# Shaping an antibody interface against the toxin YoeB

The surface covered by this antibody Fv was made up of the target's N-terminal tip and first strand, parts of two helices, and the edge of a later strand. The target was toxin YoeB from the Parcubacteria group, and the sequence shown may be a single domain of it. All structures and binding changes described here came from a computational model that judged predicted interfaces, and none was measured.

Target sequence: MYTLSPTRRYVDAAKKFNEKTKEKLKAQHELLAENPFHPSLRTKPLKGKLRGIFSFRIGRDRRGLFAINTQDKIIELLRLDWRSRIYQ

Starting design: VH: QVQLVQSGAEVKKPGASVKVSCKASGYTSTERYINWVRQAPGQGLEWMGLINTGNGKTNYAQKLQGRVTMTTDTSTSTAYMELRSLRSDDTAVYYCARSTKVGVFDYWGQGTLVTVSS VL: DIQMTQSPSSLSASVGDRVTITCKASQNIRSVLGWYQQKPGKAPKRLIYSAFFLLSGVPSRFSGSGSGTEFTLTISNLQPEDFATYYCQQNLKPPYTFGQGTKLEIK

Folding the sequences together gives this model.
Amino acid sequence: MYTLSPTRRYVDAAKKFNEKTKEKLKAQHELLAENPFHPSLRTKPLKGKLRGIFSFRIGRDRRGLFAINTQDKIIELLRLDWRSRIYQ
Amino acid sequence: QVQLVQSGAEVKKPGASVKVSCKASGYTSTERYINWVRQAPGQGLEWMGLINTGNGKTNYAQKLQGRVTMTTDTSTSTAYMELRSLRSDDTAVYYCARSTKVGVFDYWGQGTLVTVSS
Amino acid sequence: DIQMTQSPSSLSASVGDRVTITCKASQNIRSVLGWYQQKPGKAPKRLIYSAFFLLSGVPSRFSGSGSGTEFTLTISNLQPEDFATYYCQQNLKPPYTFGQGTKLEIK
């Protein structure tokens, strides 16, 4: 299992979610800790300058970015945003 | 909803051993770790160790190394913690807890009082 | 082992107050910290994971902050049900040590 370690940017974005989206995020955090490639996360590896980073889905319209430190078993939670903005 | 039900209170003499059980009932979660935590009267929480229910691997607090054994029986969904060579300062309430490593879900047993007195 | 030190050890406050409880780690634990509430005769209940995120059913008057070695739990607009003992726990690596606790009493 993985330890989740959020950045300040991730936390600040999460605070802006309404309660329904926060509950969805909480469910996704449980899946990330168990298996960052669980099908319900819809995890995708990113390319280009975001190489080595993954995205996961929160509901239909939100995405999160994370990196995996396999040596220490840590998932670094990097960003949360609307799917249209997350890669900017 | 997951519930963890522990075995009843025990009174032991110094030098004896105790084995506390922790049975999961109802709706089960996906996490695979059972932690054991104890609390002496009027004192704080002390992490004792954990067991991975999938492969039986354990990690014990160094203070208890050599005196504690944690096991599971997957057929009955029950975890066990055995503490040997009991001393009076082992008097405590013993809790089992089931959670992910980061604690996104936490399910705790009701606690088991173990009293060690001469 | 990572030592967790809480302050204060005890605290008196009134309903409606804002209180802050501090937890210090002996080494960098990133943001991998949990906060627990325990009432007499009951098992602990986790309130916060990863220093910041509330578990389901935990009122929004609870908040966590901090990273690295210093962390705070803030309780705003204290309610009668908030008078309890609070513990922090580092979840980065075993042994998953707890702070010694902070008892919050009604004034």

Residues are numbered sequentially along each chain, without an antibody numbering scheme. Each trial altered the best design so far, called the template, and was compared with it.

## 1. Light-chain Y49N + S50L

Light-chain Tyr49, a framework residue, lay against target His29 and hydrogen-bonded to it. Its CDR-L2 neighbor Ser50 bonded to the backbone of target Leu4. Replacing both was computed to be highly unfavorable, and the starting design remained the template.

The variant could not be placed reliably on the target. Asparagine may have been too short to reach His29, and leucine's side chain cannot hydrogen-bond, but their separate effects were unknown.

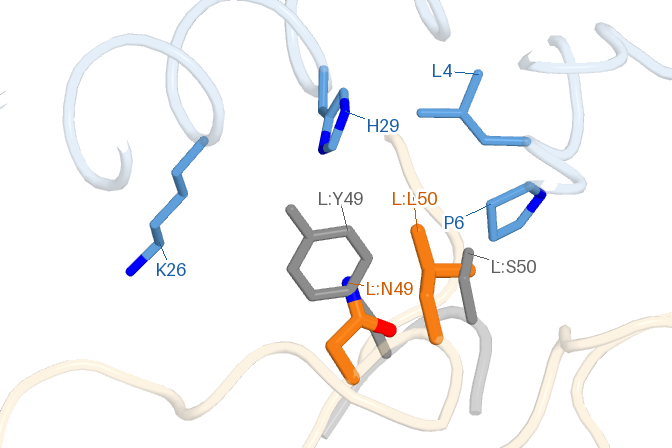
Light-chain Y49N + S50L near target Leu4, Pro6, Lys26 and His29, with old side chains in gray, new ones in orange and target residues in blue. Each close-up shows one of several predicted models, with close polar atoms joined by dashes; only those that persist from model to model count as bonds in the text.

## 2. Light-chain R30V + L55E

In CDR-L1, light-chain Arg30 rested on target Ile74 and formed a salt bridge with Glu76, while Leu55 in CDR-L2 only grazed target Lys26. The pair brought a large predicted loss and was dropped.

No dependable model of the complex emerged. Valine cannot form a salt bridge, which offered one explanation, although the new charge at position 55 could also have contributed.

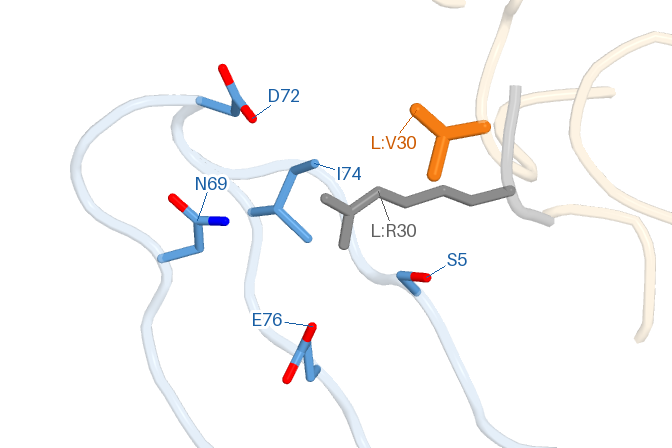
Light-chain R30V with target Ser5, Ile74 and Glu76.

## 3. Heavy-chain V102A

Heavy-chain Val102, in CDR-H3, sat against Thr3 and Leu4 on the target's first strand. Trimming it to alanine was predicted to boost binding, and the variant became the template.

Ala102 instead met target His29 and Glu30 on the helix. The backbone of heavy-chain Val104 gained a hydrogen bond to Glu30, while heavy-chain Thr100 lost contact with target Met1. The smaller side chain probably let the loop settle toward the helix.

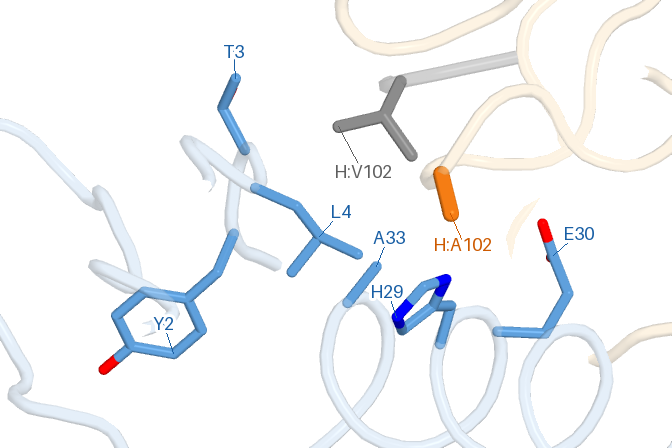
Heavy-chain V102A with target Thr3, Leu4, His29 and Glu30.

## 4. Light-chain N91E

Light-chain Asn91, in CDR-L3, made only marginal contact with target Thr3. Glutamate here was computed to be unfavorable and was not kept.

Glu91 found no steady partner. Elsewhere, heavy-chain Thr100 lost its hydrogen bond and packing with target Glu30, and heavy-chain Val104 parted from target Lys26. The added charge may therefore have acted indirectly, by unsettling CDR-H3.

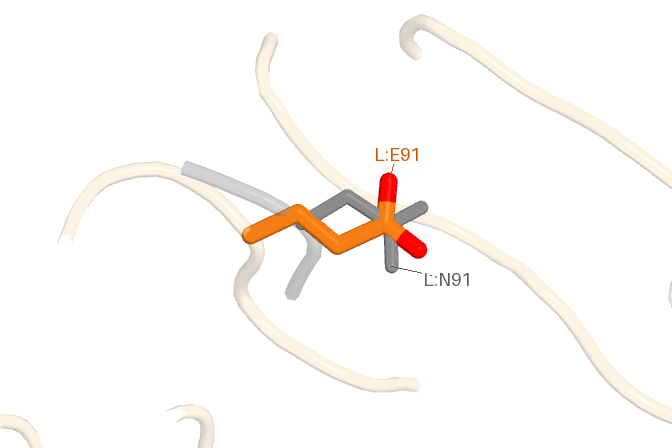
Light-chain N91E, with no target residue near enough to be drawn.

## 5. Heavy-chain T30R

Heavy-chain Thr30, in CDR-H1, brushed target Glu34. Substituting arginine left predicted binding essentially unchanged, so the template stood.

Although arginine can pair with glutamate, Arg30 made no lasting contact with the target. A flexible, charged side chain at the rim may be as well accommodated by water as by a nearby opposite charge.

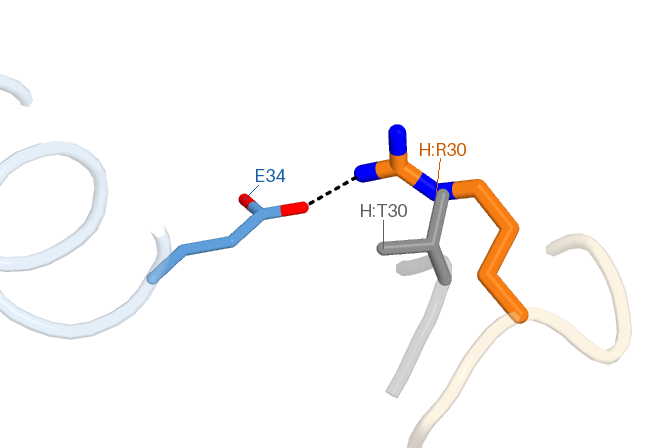
Heavy-chain T30R with target Glu34.

## 6. Light-chain F53H

Light-chain Phe53, in CDR-L2, nestled among target Pro6, Tyr10 and His29, where the strand and both helices met. Histidine was predicted to diminish binding sharply, and phenylalanine stayed.

The variant had no trustworthy bound arrangement. A smaller, more polar ring was presumably a poor match for a site lined by proline and aromatic side chains.

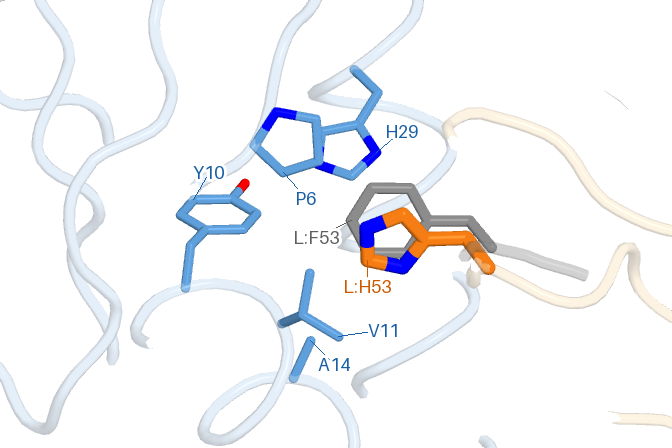
Light-chain F53H, laid onto the template's pose, with target Pro6, Tyr10 and His29.

## 7. Light-chain F53Y

This substitution added a hydroxyl to the light-chain Phe53 ring that touched target Pro6, Tyr10 and His29. The result was a large predicted loss, leaving the template unchanged.

The modelled complex was too uncertain to assign contacts. The site may have lacked room for the hydroxyl, or buried it without a hydrogen-bond partner.

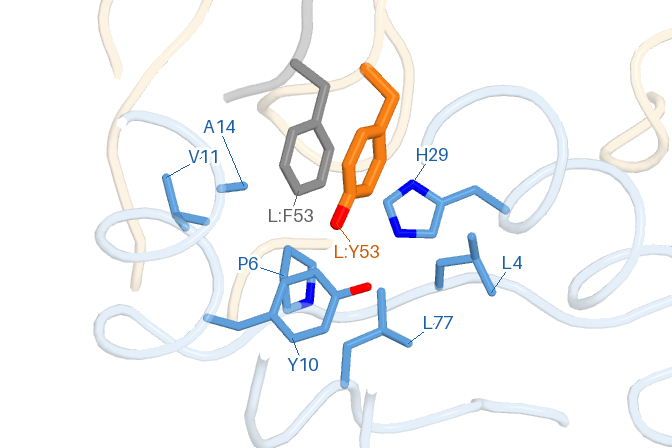
Light-chain F53Y with target Leu4, Pro6, Tyr10, His29 and Leu77.

## 8. Light-chain R30Q + F52L

In the template, light-chain Arg30 touched target Ser5 and Ile74 and paired with Glu76. Light-chain Phe52, in CDR-L2, covered target Pro6 and Val11. Changing both was computed to be strongly unfavorable, and neither change was retained.

The antibody took up a different position, with Gln30 skimming target Arg8 and Leu52 against target Lys15. Removing a salt bridge and an aromatic contact together probably left too little to hold the original orientation.

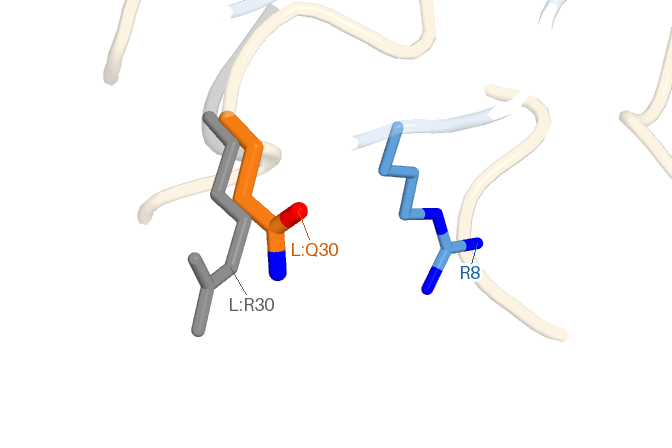
Light-chain R30Q near target Arg8, with the old binder laid onto the new pose.

## 9. Light-chain Y49H

Histidine replaced light-chain Tyr49, which was hydrogen-bonded to target His29. This was predicted to diminish binding, so tyrosine was kept.

His49 lacked that bond and scarcely reached target Leu4. Heavy-chain Thr100 traded its hold on target Glu30 for contact with Met1, which heavy-chain Tyr33 no longer touched. Tyrosine's length and hydroxyl seemed to matter for reaching His29, and perhaps for positioning the heavy chain.

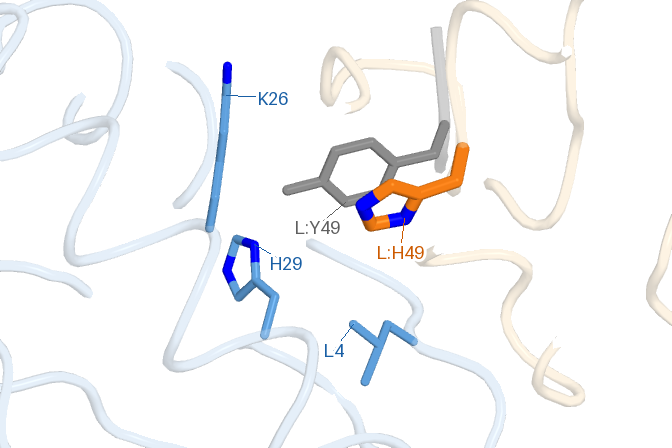
Light-chain Y49H with target Leu4, Lys26 and His29.

## 10. Light-chain F53L

Light-chain Phe53, still seated against target Pro6, Tyr10 and His29, was changed to leucine. A large predicted loss followed, and the variant was set aside.

No binding position could be assigned with confidence. Leucine is nonpolar but lacks a broad, flat face. Taken with histidine and tyrosine, it suggested that this site needed both the shape and the nonpolar character of phenylalanine.

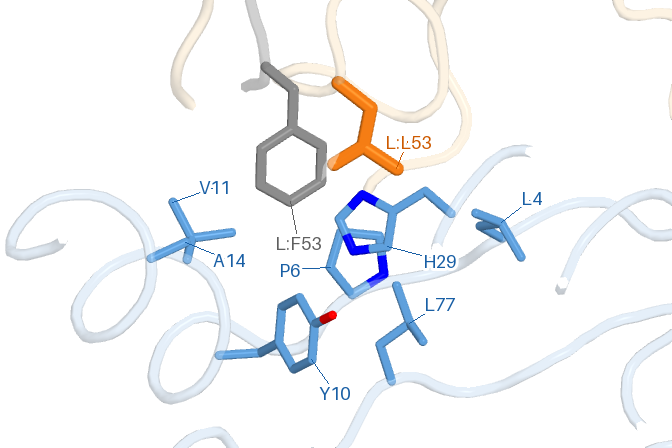
Light-chain F53L with target Pro6, Tyr10, Val11 and His29.

## 11. Light-chain S31D

Light-chain Ser31, in CDR-L1, lay against target Pro6. Aspartate in its place was computed to be very unfavorable and was discarded.

The antibody bound in a different pose, where Asp31 formed a salt bridge with target Lys15 but also approached the like-charged Asp12. A carboxylate was probably unwelcome beside the nonpolar proline, and the new salt bridge evidently did not compensate.

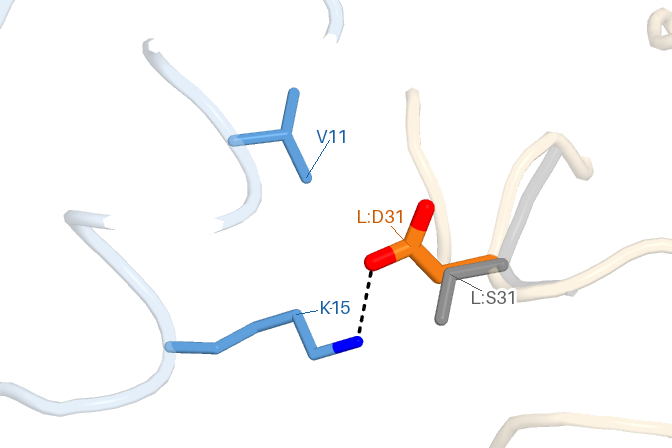
Light-chain S31D near target Val11 and Lys15, with the old binder laid onto the new pose.

## 12. Light-chain Y49N + F52N

Asparagine replaced both light-chain Tyr49, the hydrogen-bond partner of target His29, and light-chain Phe52, which covered target Pro6 and Val11. Together the substitutions were predicted to diminish binding greatly, and the template was retained.

The complex could not be modelled convincingly. Exchanging two rings for short polar groups likely removed much of the light chain's contact surface, though the cost could not be divided between them.

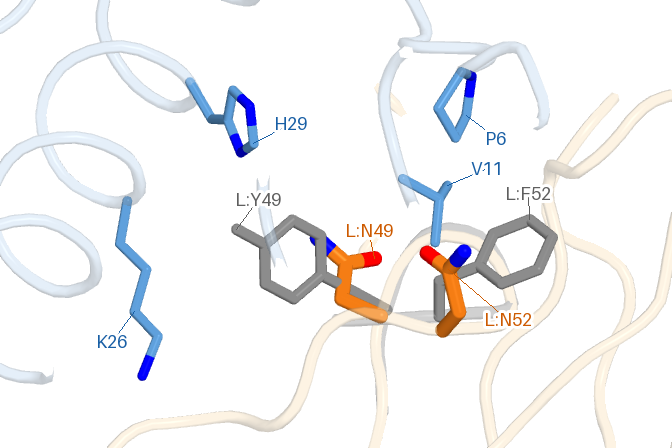
Light-chain Y49N + F52N, laid onto the template's pose, with target Pro6, Val11, Lys26 and His29.

## 13. Heavy-chain F105Y

Heavy-chain Phe105, in CDR-H3, leaned on target Glu30. Tyrosine gave a predicted gain and joined V102A in the template.

Tyr105 kept the same contact, and light-chain Ser56 acquired a hydrogen bond to target Lys26. A more polar ring may have suited this charged neighborhood, but the hydroxyl showed no bond of its own to the target, so the contacts did not fully explain the gain.

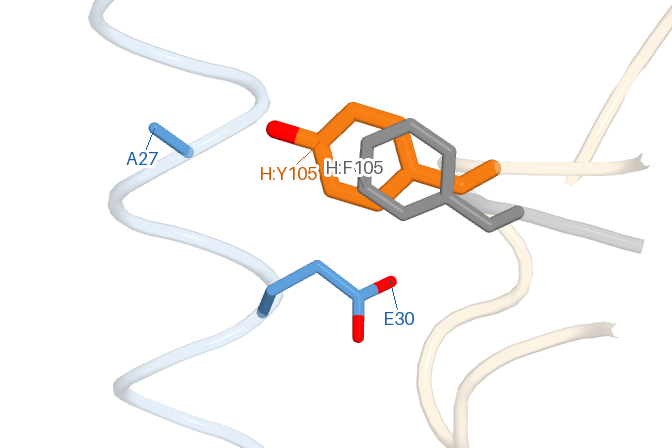
Heavy-chain F105Y with target Ala27 and Glu30.

## 14. Heavy-chain V104Y

Heavy-chain Val104, in CDR-H3, fitted against target Lys26 and Glu30 and bonded to Glu30 through its backbone. Enlarging it to tyrosine was computed to be highly unfavorable, so valine remained.

Tyr104 contacted target His29 and Glu30 and hydrogen-bonded to the Glu30 backbone, while light-chain Ser50 bonded to the backbone of target Leu4. However, heavy-chain Lys101 lost contact with target Ala33, and heavy-chain Ala102 and Gly103 lost, respectively, their packing and backbone bond with Glu30. The bulky ring apparently made its own contacts by displacing the rest of the loop.

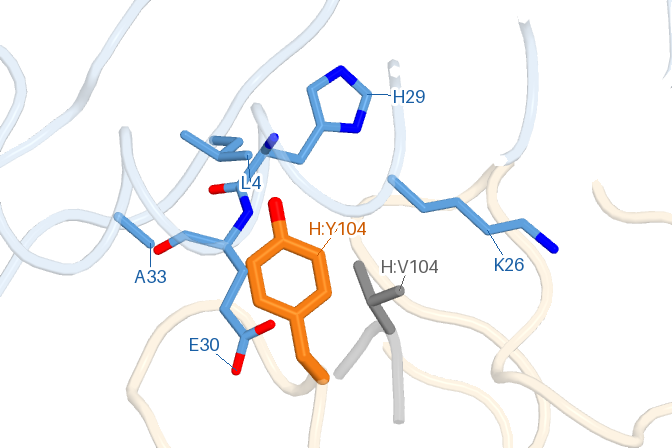
Heavy-chain V104Y with target Lys26, His29, Glu30 and Ala33.

## 15. Heavy-chain G54Y + T100G

Heavy-chain Gly54, in CDR-H2, had no stable contact with the target, whereas Thr100, in CDR-H3, touched and hydrogen-bonded to target Glu30. The double substitution was predicted to boost binding and was carried forward as the template.

Tyr54 did not engage the target, and Gly100 only grazed Glu30. Yet the backbones of heavy-chain Lys101 and Ala102 now bonded to that glutamate. Light-chain Tyr49 gained packing against target His29, while light-chain Ser56 lost its bond to target Lys26. Glycine may have freed the loop to wrap around the carboxylate, but neither substitution was tested alone, so the gain belonged to the pair.

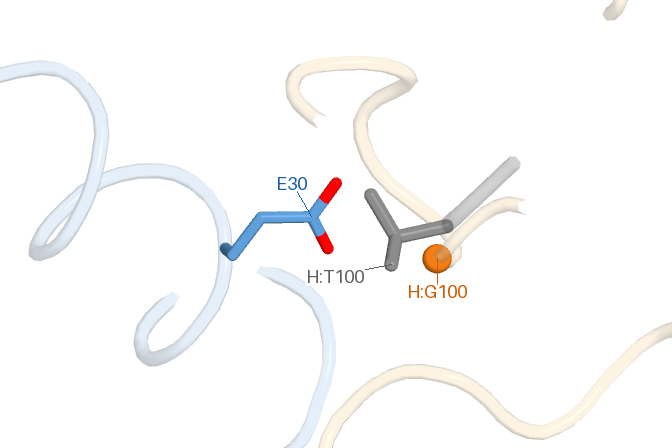
Heavy-chain T100G with target Glu30.

## 16. Light-chain F52L

Light-chain Phe52, lying over target Pro6 and Val11, was changed to leucine on its own. The predicted loss was large, and the template kept phenylalanine.

Leu52 held on to Val11 but not Pro6, and light-chain Tyr49 lost its packing with target His29. The wider ring was probably needed to span strand and helix, in keeping with the earlier paired substitutions that removed it.

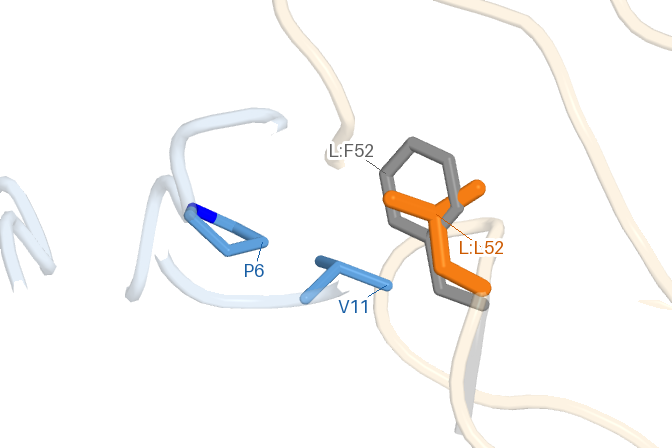
Light-chain F52L with target Pro6 and Val11.

## 17. Heavy-chain T30R

In the current template, heavy-chain Thr30 lightly touched target Glu30, Leu31 and Glu34. Arginine was again computed to be roughly neutral and was not adopted.

This time Arg30 rested against target Leu31, still without a salt bridge to Glu34. Its similar outcome in two templates suggested that this rim position contributed little.

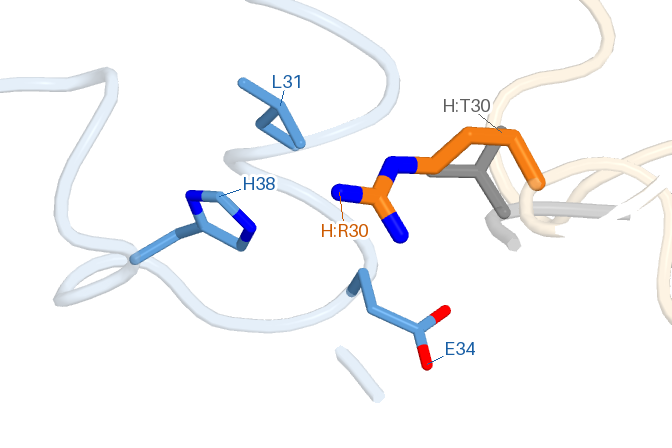
Heavy-chain T30R with target Leu31, Glu34 and His38.

## The final design and what the target favors

The best design came from trial 15 and carried heavy-chain G54Y + T100G + V102A + F105Y, with the light chain unchanged. It showed a large predicted gain over the start, and its interface was modelled with confidence.

Final design: VH: QVQLVQSGAEVKKPGASVKVSCKASGYTSTERYINWVRQAPGQGLEWMGLINTYNGKTNYAQKLQGRVTMTTDTSTSTAYMELRSLRSDDTAVYYCARSGKAGVYDYWGQGTLVTVSS VL: DIQMTQSPSSLSASVGDRVTITCKASQNIRSVLGWYQQKPGKAPKRLIYSAFFLLSGVPSRFSGSGSGTEFTLTISNLQPEDFATYYCQQNLKPPYTFGQGTKLEIK

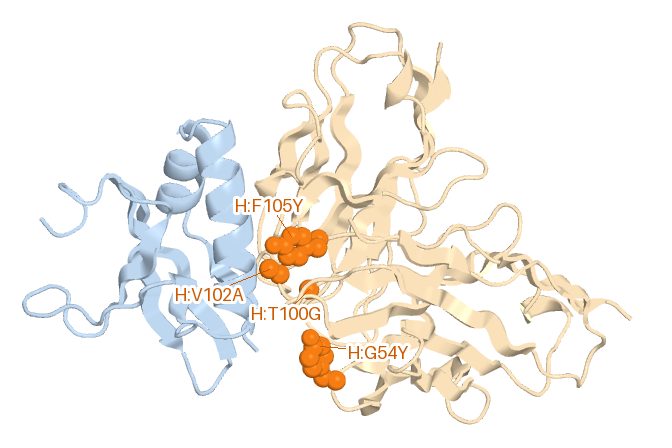
The whole final complex, with the target in pale blue, the binder in pale orange and side chains that differ from the start as orange spheres.

On the light chain, the predictions favored aromatic side chains. Phe53 filled the site formed by target Pro6, Tyr10, Val11 and His29, Phe52 spanned target Pro6 and Val11, and Tyr49 supplied packing and a hydrogen bond at target His29. They also favored a small, neutral Ser31. Light-chain Arg30, against target Ile74, appeared worth keeping, although it was only replaced alongside other residues.

On the heavy chain, the predictions favored a compact CDR-H3 that offered its backbone, from Lys101 through Val104, to target Glu30. That arrangement went with alanine at 102, valine at 104, tyrosine at 105, and glycine at 100, the last tested only with G54Y. Around it, heavy-chain Arg32 formed a salt bridge with target Glu34, and heavy-chain Tyr33 and Lys101 covered target Met1.

The changes to avoid, by these predictions, were bulk at heavy-chain 104, negative charge at light-chain 31 or 91, and even conservative replacements of the rings at light-chain 49, 52 and 53.